Designing a minibinder for RuvC

The target is the crossover junction endodeoxyribonuclease RuvC from a Planctomycetota bacterium, an enzyme that cuts Holliday junctions in DNA. The site consists of a beta strand, a neighboring helix rich in charged residues, and nearby loops.

Target sequence: MSDSVRILGFDPGTRIAGYGIIDAAAGGELSVVSYGAIRLQPAGRKLPISRRLRNLYEALDEIVREHRPGALALEKIFHGRSFESVMKVGEARGIGLLVGSLHELEIEEYAATRVKKAVTGNGQASKSQVQAMMTRLLDFDEPPYPQDVTDALAIAFCYAQGLWSINLSKT

Starting binder, 73 residues: ERRERRRFAEEILRRLKNDLSEDELRRLEAGLEEFLRDPSISVVVNFKGNGDFRVTFYDEDGDVIAEIRRRRR

A model of the two together, with the target as the first chain:
Amino acid sequence: MSDSVRILGFDPGTRIAGYGIIDAAAGGELSVVSYGAIRLQPAGRKLPISRRLRNLYEALDEIVREHRPGALALEKIFHGRSFESVMKVGEARGIGLLVGSLHELEIEEYAATRVKKAVTGNGQASKSQVQAMMTRLLDFDEPPYPQDVTDALAIAFCYAQGLWSINLSKT
Amino acid sequence: ERRERRRFAEEILRRLKNDLSEDELRRLEAGLEEFLRDPSISVVVNFKGNGDFRVTFYDEDGDVIAEIRRRRR
């Protein structure tokens, strides 16, 4: 009997949020459960930020209720972006954390370089290299679209590999 | 933003059109046209591992204004 963990990867962008859900079996097998994109409304014109965030919450909450993952994997914020972009990503990321907490998911965060290294073996891999590897690893006919989806799947993969590769059995 | 929204709509259509009936395709096209016309409309695209998909369009209040589903069975 194999135990598997269902992992939600979430990649909040300023315009699109990507998600990916995979099942990771103890033997190292992975299967794709679901993935997709949430195209966020532009903030600050006729739609208040609070309404945009509520809509994001409701979309993500529905995804979690439908697929019932046990874990949420996120990328750590990298401050090399403009201040305004970091703030907007932080807002969307906060919605992901709230959903995860409300559904009692195990939450883990990873540096971008760790995600890239988990997927490609190279912490300095390009986005296209990550995309190509994820396409092969998950047996897609063509790369998932948009890139935010691939990034979310990669984050979920990082969780899966880390969990399986903890090597506690070596003790 | 407008170019990115158009690019998104075009790519979603390209990926899904061959898996839809004529009626479903017309509904997807109509939803994407409204998404491009009205920036308050959001879109959620969901895929399952078996290739099934769902595209849902929401108004500014979060209410569903259109939904296109395809089961590959």

Binder strand 1 pairs with the target strand from Val33 to Arg39, while binder helix 1 lies against target Tyr145. All structures and binding effects here, however plausible, are computed rather than measured. Each design is made from the running best and compared with it, and mutations carry forward only where stated.

Problem: How does the starting binder respond to R15Q+E60K, in helix 1 and a loop?

Solution: Predicted binding is greatly reduced. Binder Arg15 rests against target Glu142 and Tyr145 and hydrogen-bonds to the Pro143 backbone, whereas the shorter glutamine only grazes Tyr145. Binder Phe8 also loses that tyrosine, and position 60 gives up its backbone hydrogen bond to target Arg51.

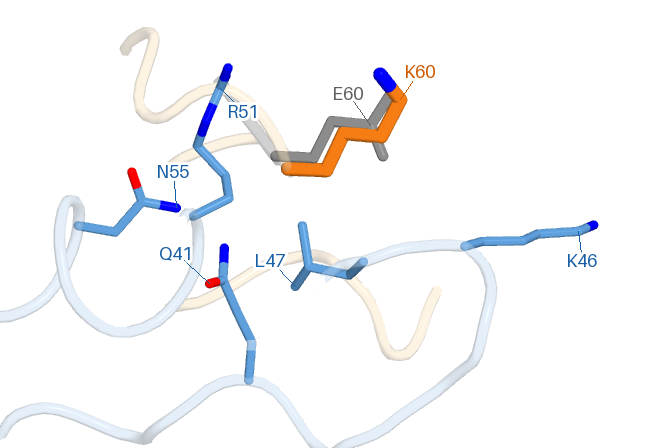
E60K near target Leu47, Arg51 and Asn55, with the old side chain gray, the new one orange and target residues blue. In every panel, a dashed line is a polar contact in that particular model; the text follows the consensus of the predictions, so the two can differ.

Problem: What follows from V45I+N46I, both in strand 1?

Solution: Predicted affinity is lower. Binder residue 45 keeps its backbone pairing with target Ala37, but residue 46 trades a hydrogen bond to target Tyr19 for nonpolar contact, which may suit that spot less well. Binder Arg54 also switches its salt bridge from target Glu66 to Glu62.

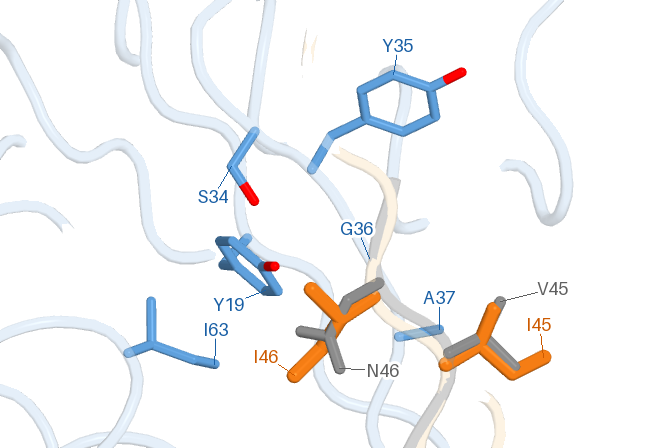
V45I+N46I beside target Tyr19 and Ala37.

Problem: What happens with R15Y+N46W, which puts aromatic rings in helix 1 and strand 1?

Solution: The pair is computed to be highly unfavorable, and the binder cannot be placed reliably. Losing the hydrogen bonds to target Pro143 and Tyr19 could contribute, as could the bulk of tryptophan.

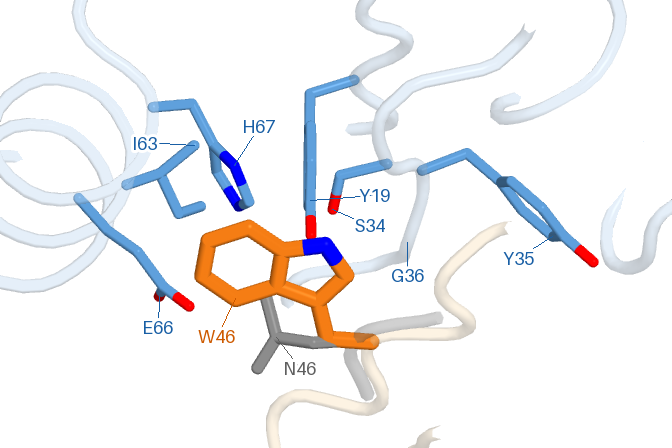
N46W laid onto the earlier design's pose, near target Tyr19, Tyr35 and Ile63.

Problem: How does R15N+V43W, also in helix 1 and strand 1, fare?

Solution: Predicted binding is sharply reduced, with no dependable bound arrangement. Asparagine probably lacks the reach of binder Arg15, and tryptophan may disturb the backbone pairing of binder Val43 with target Arg39.

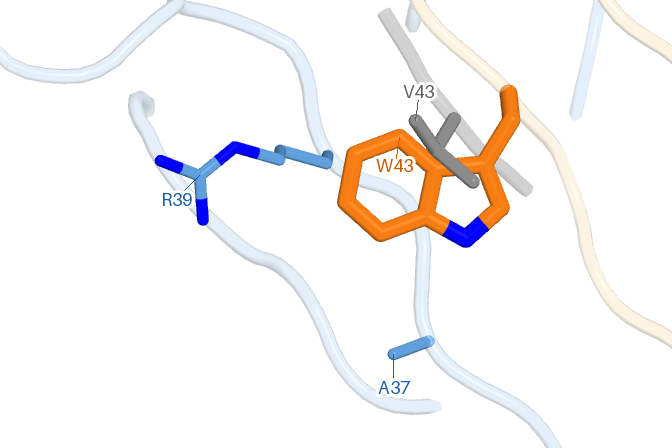
V43W beside target Ala37 and Arg39.

Problem: What is the effect of the loop mutations E1D+D61N?

Solution: They are predicted to be neutral. Binder Asp1 retains the salt bridge to target Arg39, though not the contact with Pro42. Binder Asn61 replaces a salt bridge to target Arg51 with a hydrogen bond and keeps its backbone bond to target Arg54, so an uncharged polar group seems adequate here.

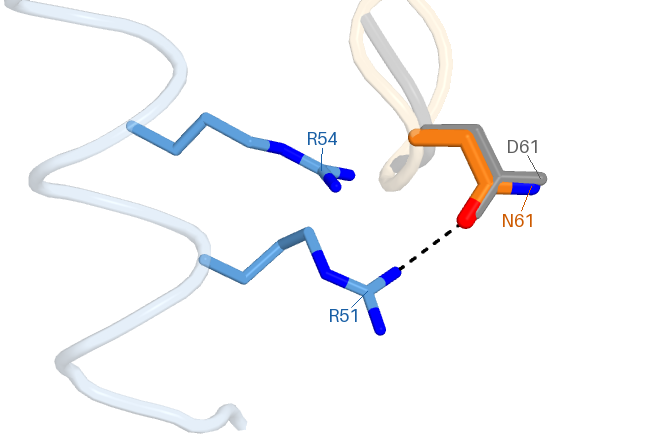
D61N with target Arg51 and Arg54.

Problem: What does I12D+D59M, in helix 1 and a loop, do?

Solution: Predicted affinity is far lower, and the binder's position becomes uncertain. Binder Ile12 lies against target Tyr145, while binder Asp59 only skims target Gln41 and Asn55. Putting a charge into the hydrophobic contact is the likelier cause, although neither mutation is tested alone.

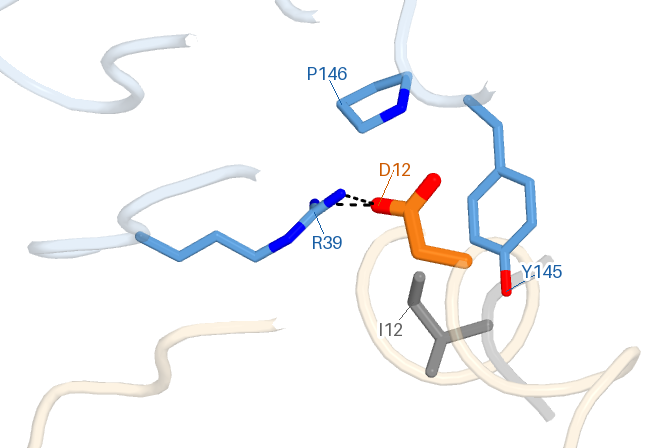
I12D near target Arg39, Tyr145 and Pro146.

Problem: How does E4D+K48H, in helix 1 and strand 1, compare?

Solution: Predicted binding is improved, and this design becomes the running best. Binder Glu4 forms a salt bridge with target Arg15, and the shorter aspartate engages both that arginine and target Arg39. Binder His48 loses the lysine's salt bridge to target Glu66, so the added charge pairing may outweigh that loss.

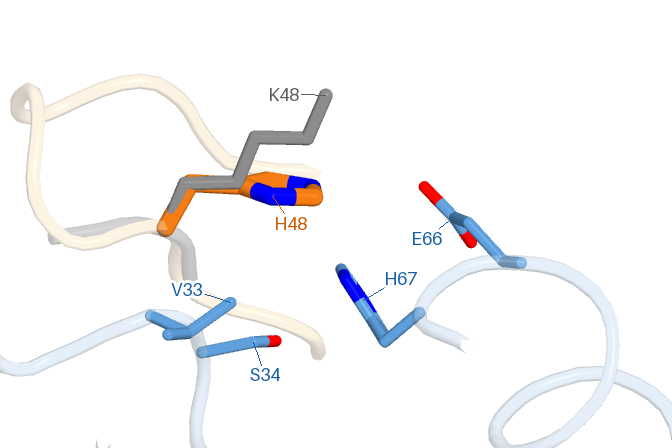
K48H among target Val33, Ser34, Glu66 and His67.

Problem: What comes of V44W+V45W, in the middle of strand 1?

Solution: The mutations are predicted to be strongly deleterious, and the binder docks differently. Binder residue 44 moves from target Ile38 to Pro42 and Asn55, and residue 45 exchanges its pairing with target Ala37 for a backbone bond to Arg39. The original strand alignment apparently cannot hold both large rings.

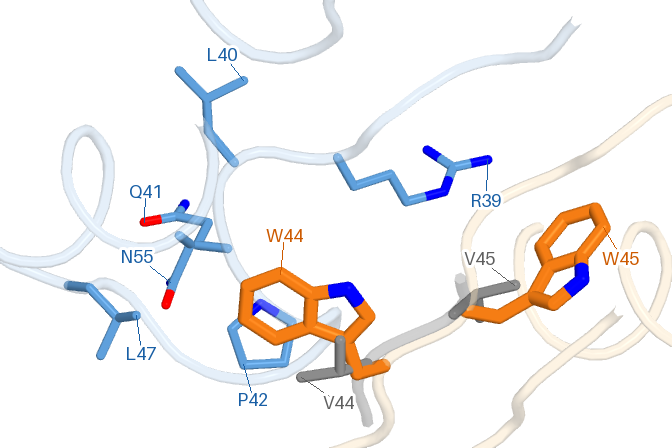
V44W+V45W near target Arg39, Pro42 and Asn55, with the old binder laid onto the new pose.

Problem: What happens when helix 1 receives I12N+R15M?

Solution: Predicted binding is heavily reduced, and no trustworthy complex emerges. Methionine cannot reproduce the salt bridge from binder Arg15 to target Glu142 or its hydrogen bond to Pro143. Asparagine also removes hydrophobic surface near target Tyr145, so both mutations may matter.

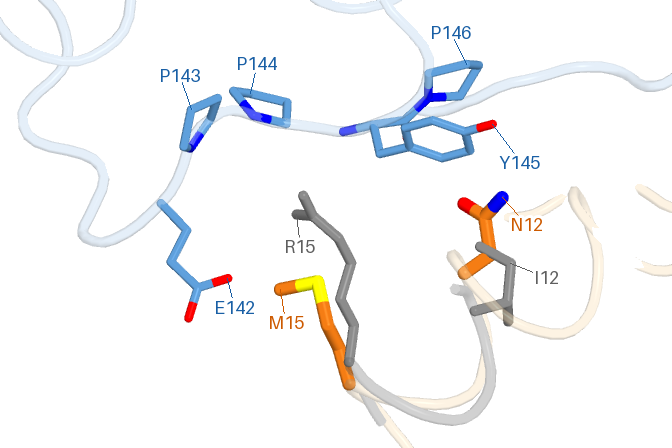
I12N+R15M beside target Glu142, Pro143 and Tyr145.

Problem: And what of F8Y+E11P, in the same helix?

Solution: This design is computed to be very unfavorable, with its docking unresolved. In the running best, binder Phe8 nestles among target Ile16, Arg39 and Tyr145, and binder Glu11 also meets Tyr145. Proline may distort the helix, and the added hydroxyl may fit poorly.

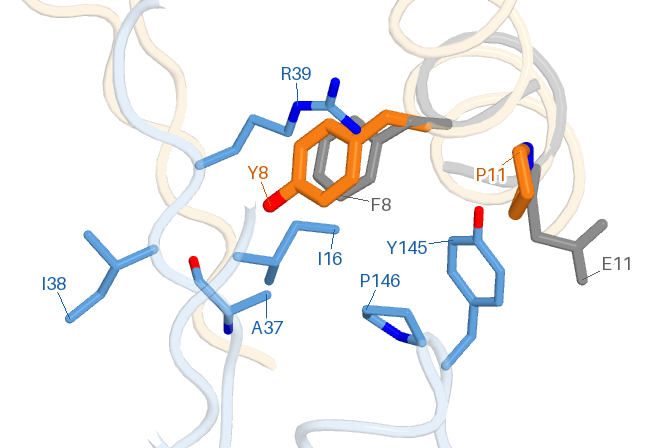
F8Y+E11P laid onto the earlier design's pose, near target Ile16, Arg39 and Tyr145.

Problem: How does R15Y+D61R, in helix 1 and a loop, turn out?

Solution: Predicted affinity is much lower. Binder Tyr15 still meets target Tyr145 but loses the polar links to Glu142 and Pro143, and binder Arg14 loses its own bridge to Glu142. Binder Arg61 cannot form the aspartate's salt bridge with target Arg51. Charge matching thus appears to suffer in both places.

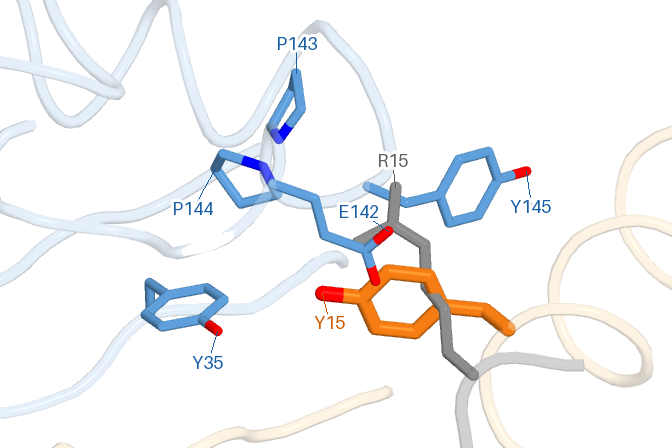
R15Y with target Glu142, Pro143 and Tyr145.

Problem: What results from N46Q+E60K, in strand 1 and a loop?

Solution: The pair is predicted to be beneficial and joins the running best. Binder Gln46 keeps the hydrogen bond to target Tyr19 and, being longer, also lies against it, a plausible source of the gain. Binder residue 60 makes only glancing contacts before and after. Its tolerance of lysine here suggests that R15Q drove the earlier loss with R15Q+E60K.

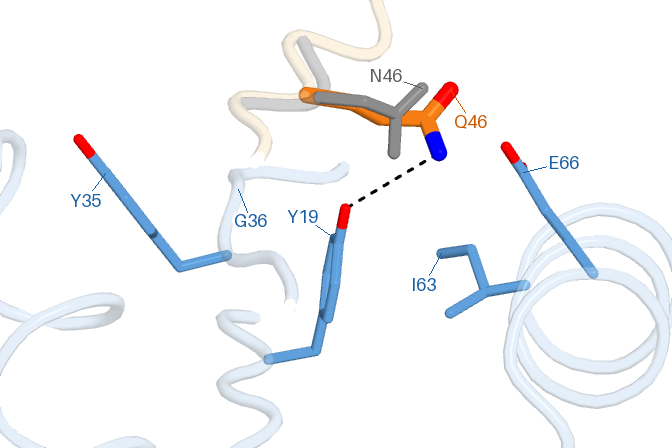
N46Q near target Tyr19, Tyr35 and Ile63.

Problem: What difference does E1D+R54K make, at the N terminus and in strand 2?

Solution: Predicted binding is essentially unchanged. Binder residue 1 loses its salt bridge to target Arg39, and binder Lys54 only brushes target Glu66, which the arginine bridged. These charge pairs seem dispensable.

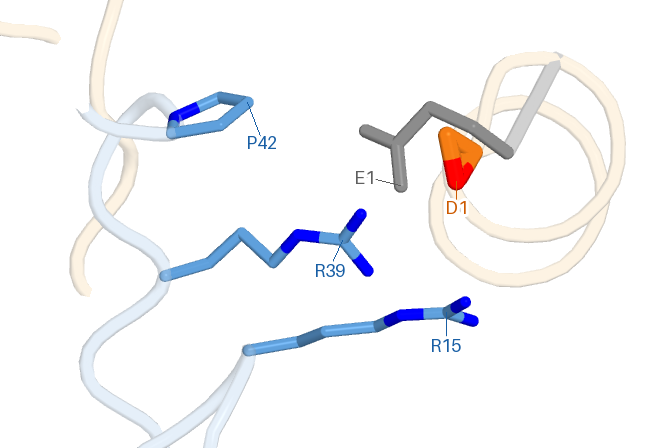
E1D near target Arg15, Arg39 and Pro42.

Problem: How does F35Y+K60R, in helix 2 and a loop, perform?

Solution: It is computed to be unfavorable. Binder Tyr35 adds a hydrogen bond to its contact with target Arg39, and binder Arg60 gains hydrogen bonds with target Lys46 and Arg51. However, Arg60 brings positive charge close to Arg51, and binder Ser42 loses a bond to the target Gln41 backbone. These costs may exceed the gains.

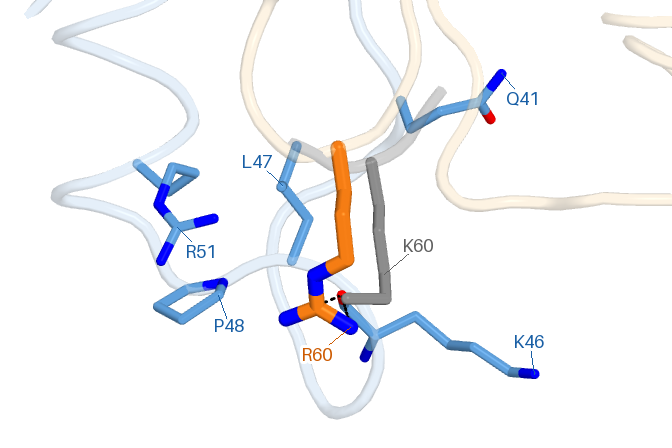
K60R beside target Gln41, Lys46 and Arg51.

Problem: What happens with F47H+Y58K, in strands 1 and 2?

Solution: Predicted affinity is higher, and both mutations carry forward. Binder His47 preserves the phenylalanine's backbone bonds to target Ser34 and Tyr35 and still leans on Tyr35. Binder Lys58 forms a salt bridge with target Glu62, which the tyrosine hardly reached, and this probably explains the improvement.

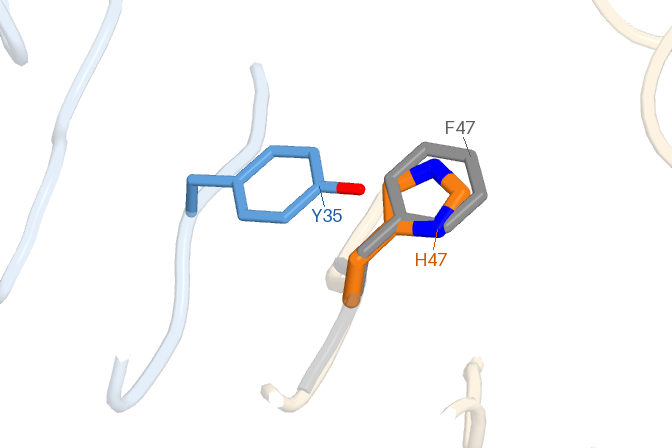
F47H beside target Tyr35.

Problem: What is the outcome of F8W+S40L, in helix 1 and a loop?

Solution: The design is predicted to be neutral. Binder Trp8 stays on target Arg39 and Tyr145 while exchanging Ile16 for Ala37 and Pro146. Binder Leu40 reaches target Pro42, Lys46 and Leu47, unlike the serine, but binder Ile12 loses target Tyr145. The gains and losses may cancel.

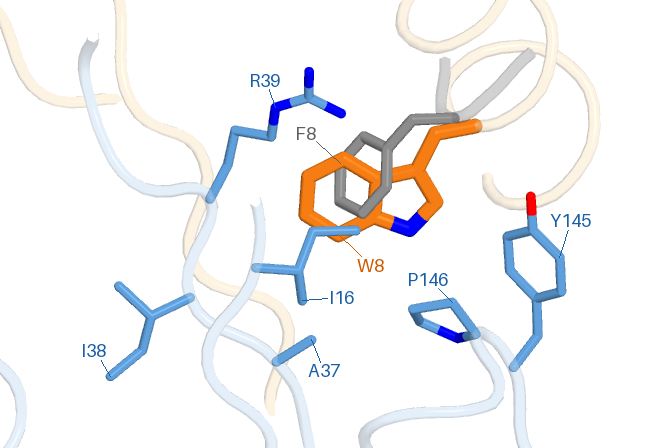
F8W among target Ile16, Ala37, Arg39, Tyr145 and Pro146.

Problem: How does K58R+G62R, in strand 2 and the following loop, compare?

Solution: Predicted affinity stays about level. Binder Arg58 maintains the bridge to target Glu62. Where glycine made little contact, binder Arg62 adds salt bridges to target Glu58 and Glu62 and rests on Asn55. The contacts do not explain the lack of benefit.

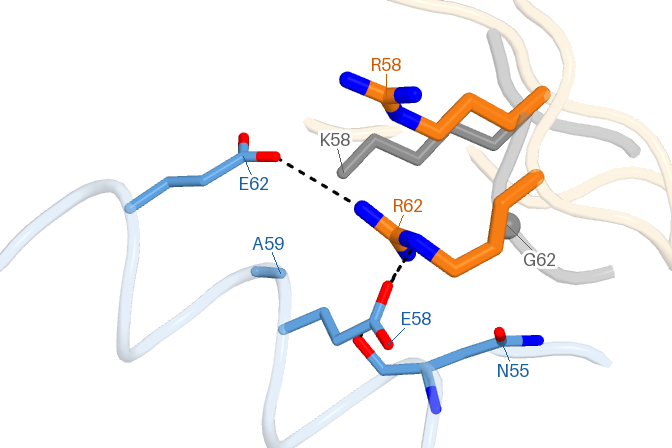
K58R+G62R with target Asn55, Glu58 and Glu62.

Problem: What does E1W+E11D do, at the N terminus and in helix 1?

Solution: Predicted binding is greatly reduced. Binder residue 1 remains at the fringe of target Arg15 and Arg39, and binder Asp11 still meets target Tyr145. Binder Phe8 loses that tyrosine, perhaps because aspartate supports the helix less well, but the contacts hardly account for so large a drop.

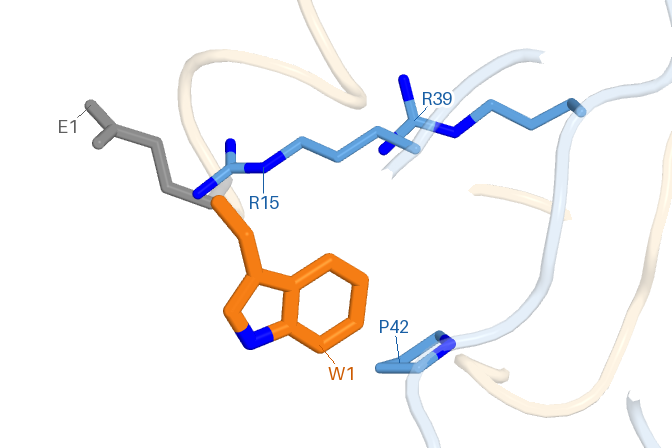
E1W near target Arg15, Arg39 and Pro42.

The best design overall carries E4D+N46Q+F47H+K48H+Y58K+E60K. Its predicted binding is much improved over the start, and its interface is modelled with confidence.

Final sequence: ERRDRRRFAEEILRRLKNDLSEDELRRLEAGLEEFLRDPSISVVVQHHGNGDFRVTFKDKDGDVIAEIRRRRR

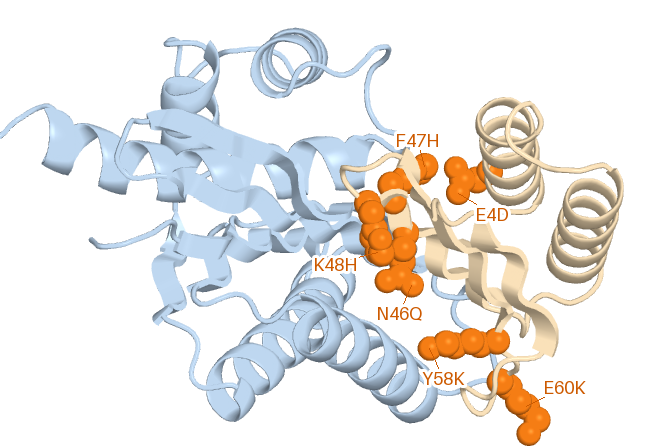
The whole final complex, with the target pale blue, the binder pale orange and side chains that differ from the start as orange spheres.

The predictions favor a binder whose residues 43, 45, 47 and 49 pair through their backbones with target Arg39, Ala37, Tyr35 and Val33. Compact valines suit binder positions 43 to 45, glutamine at 46 suits target Tyr19, and histidine or phenylalanine at 47 can cover target Tyr35. In binder helix 1, they favor an aromatic ring at 8, with Glu11 and hydrophobic Ile12 around target Tyr145, and arginine at 15 to hold target Glu142 and Pro143. Every design replacing that arginine has far lower predicted affinity, although each also carries another mutation.

Around this core, the favored binder residues are aspartate at 4 for target Arg39, a positive side chain at 58 for target Glu62, and aspartate or asparagine at 61 for target Arg51. The predictions argue against tryptophan at binder positions 43 to 46, proline in helix 1, polar residues at 12 and arginine at 61. Extra contacts at the rim do not reliably improve predicted binding.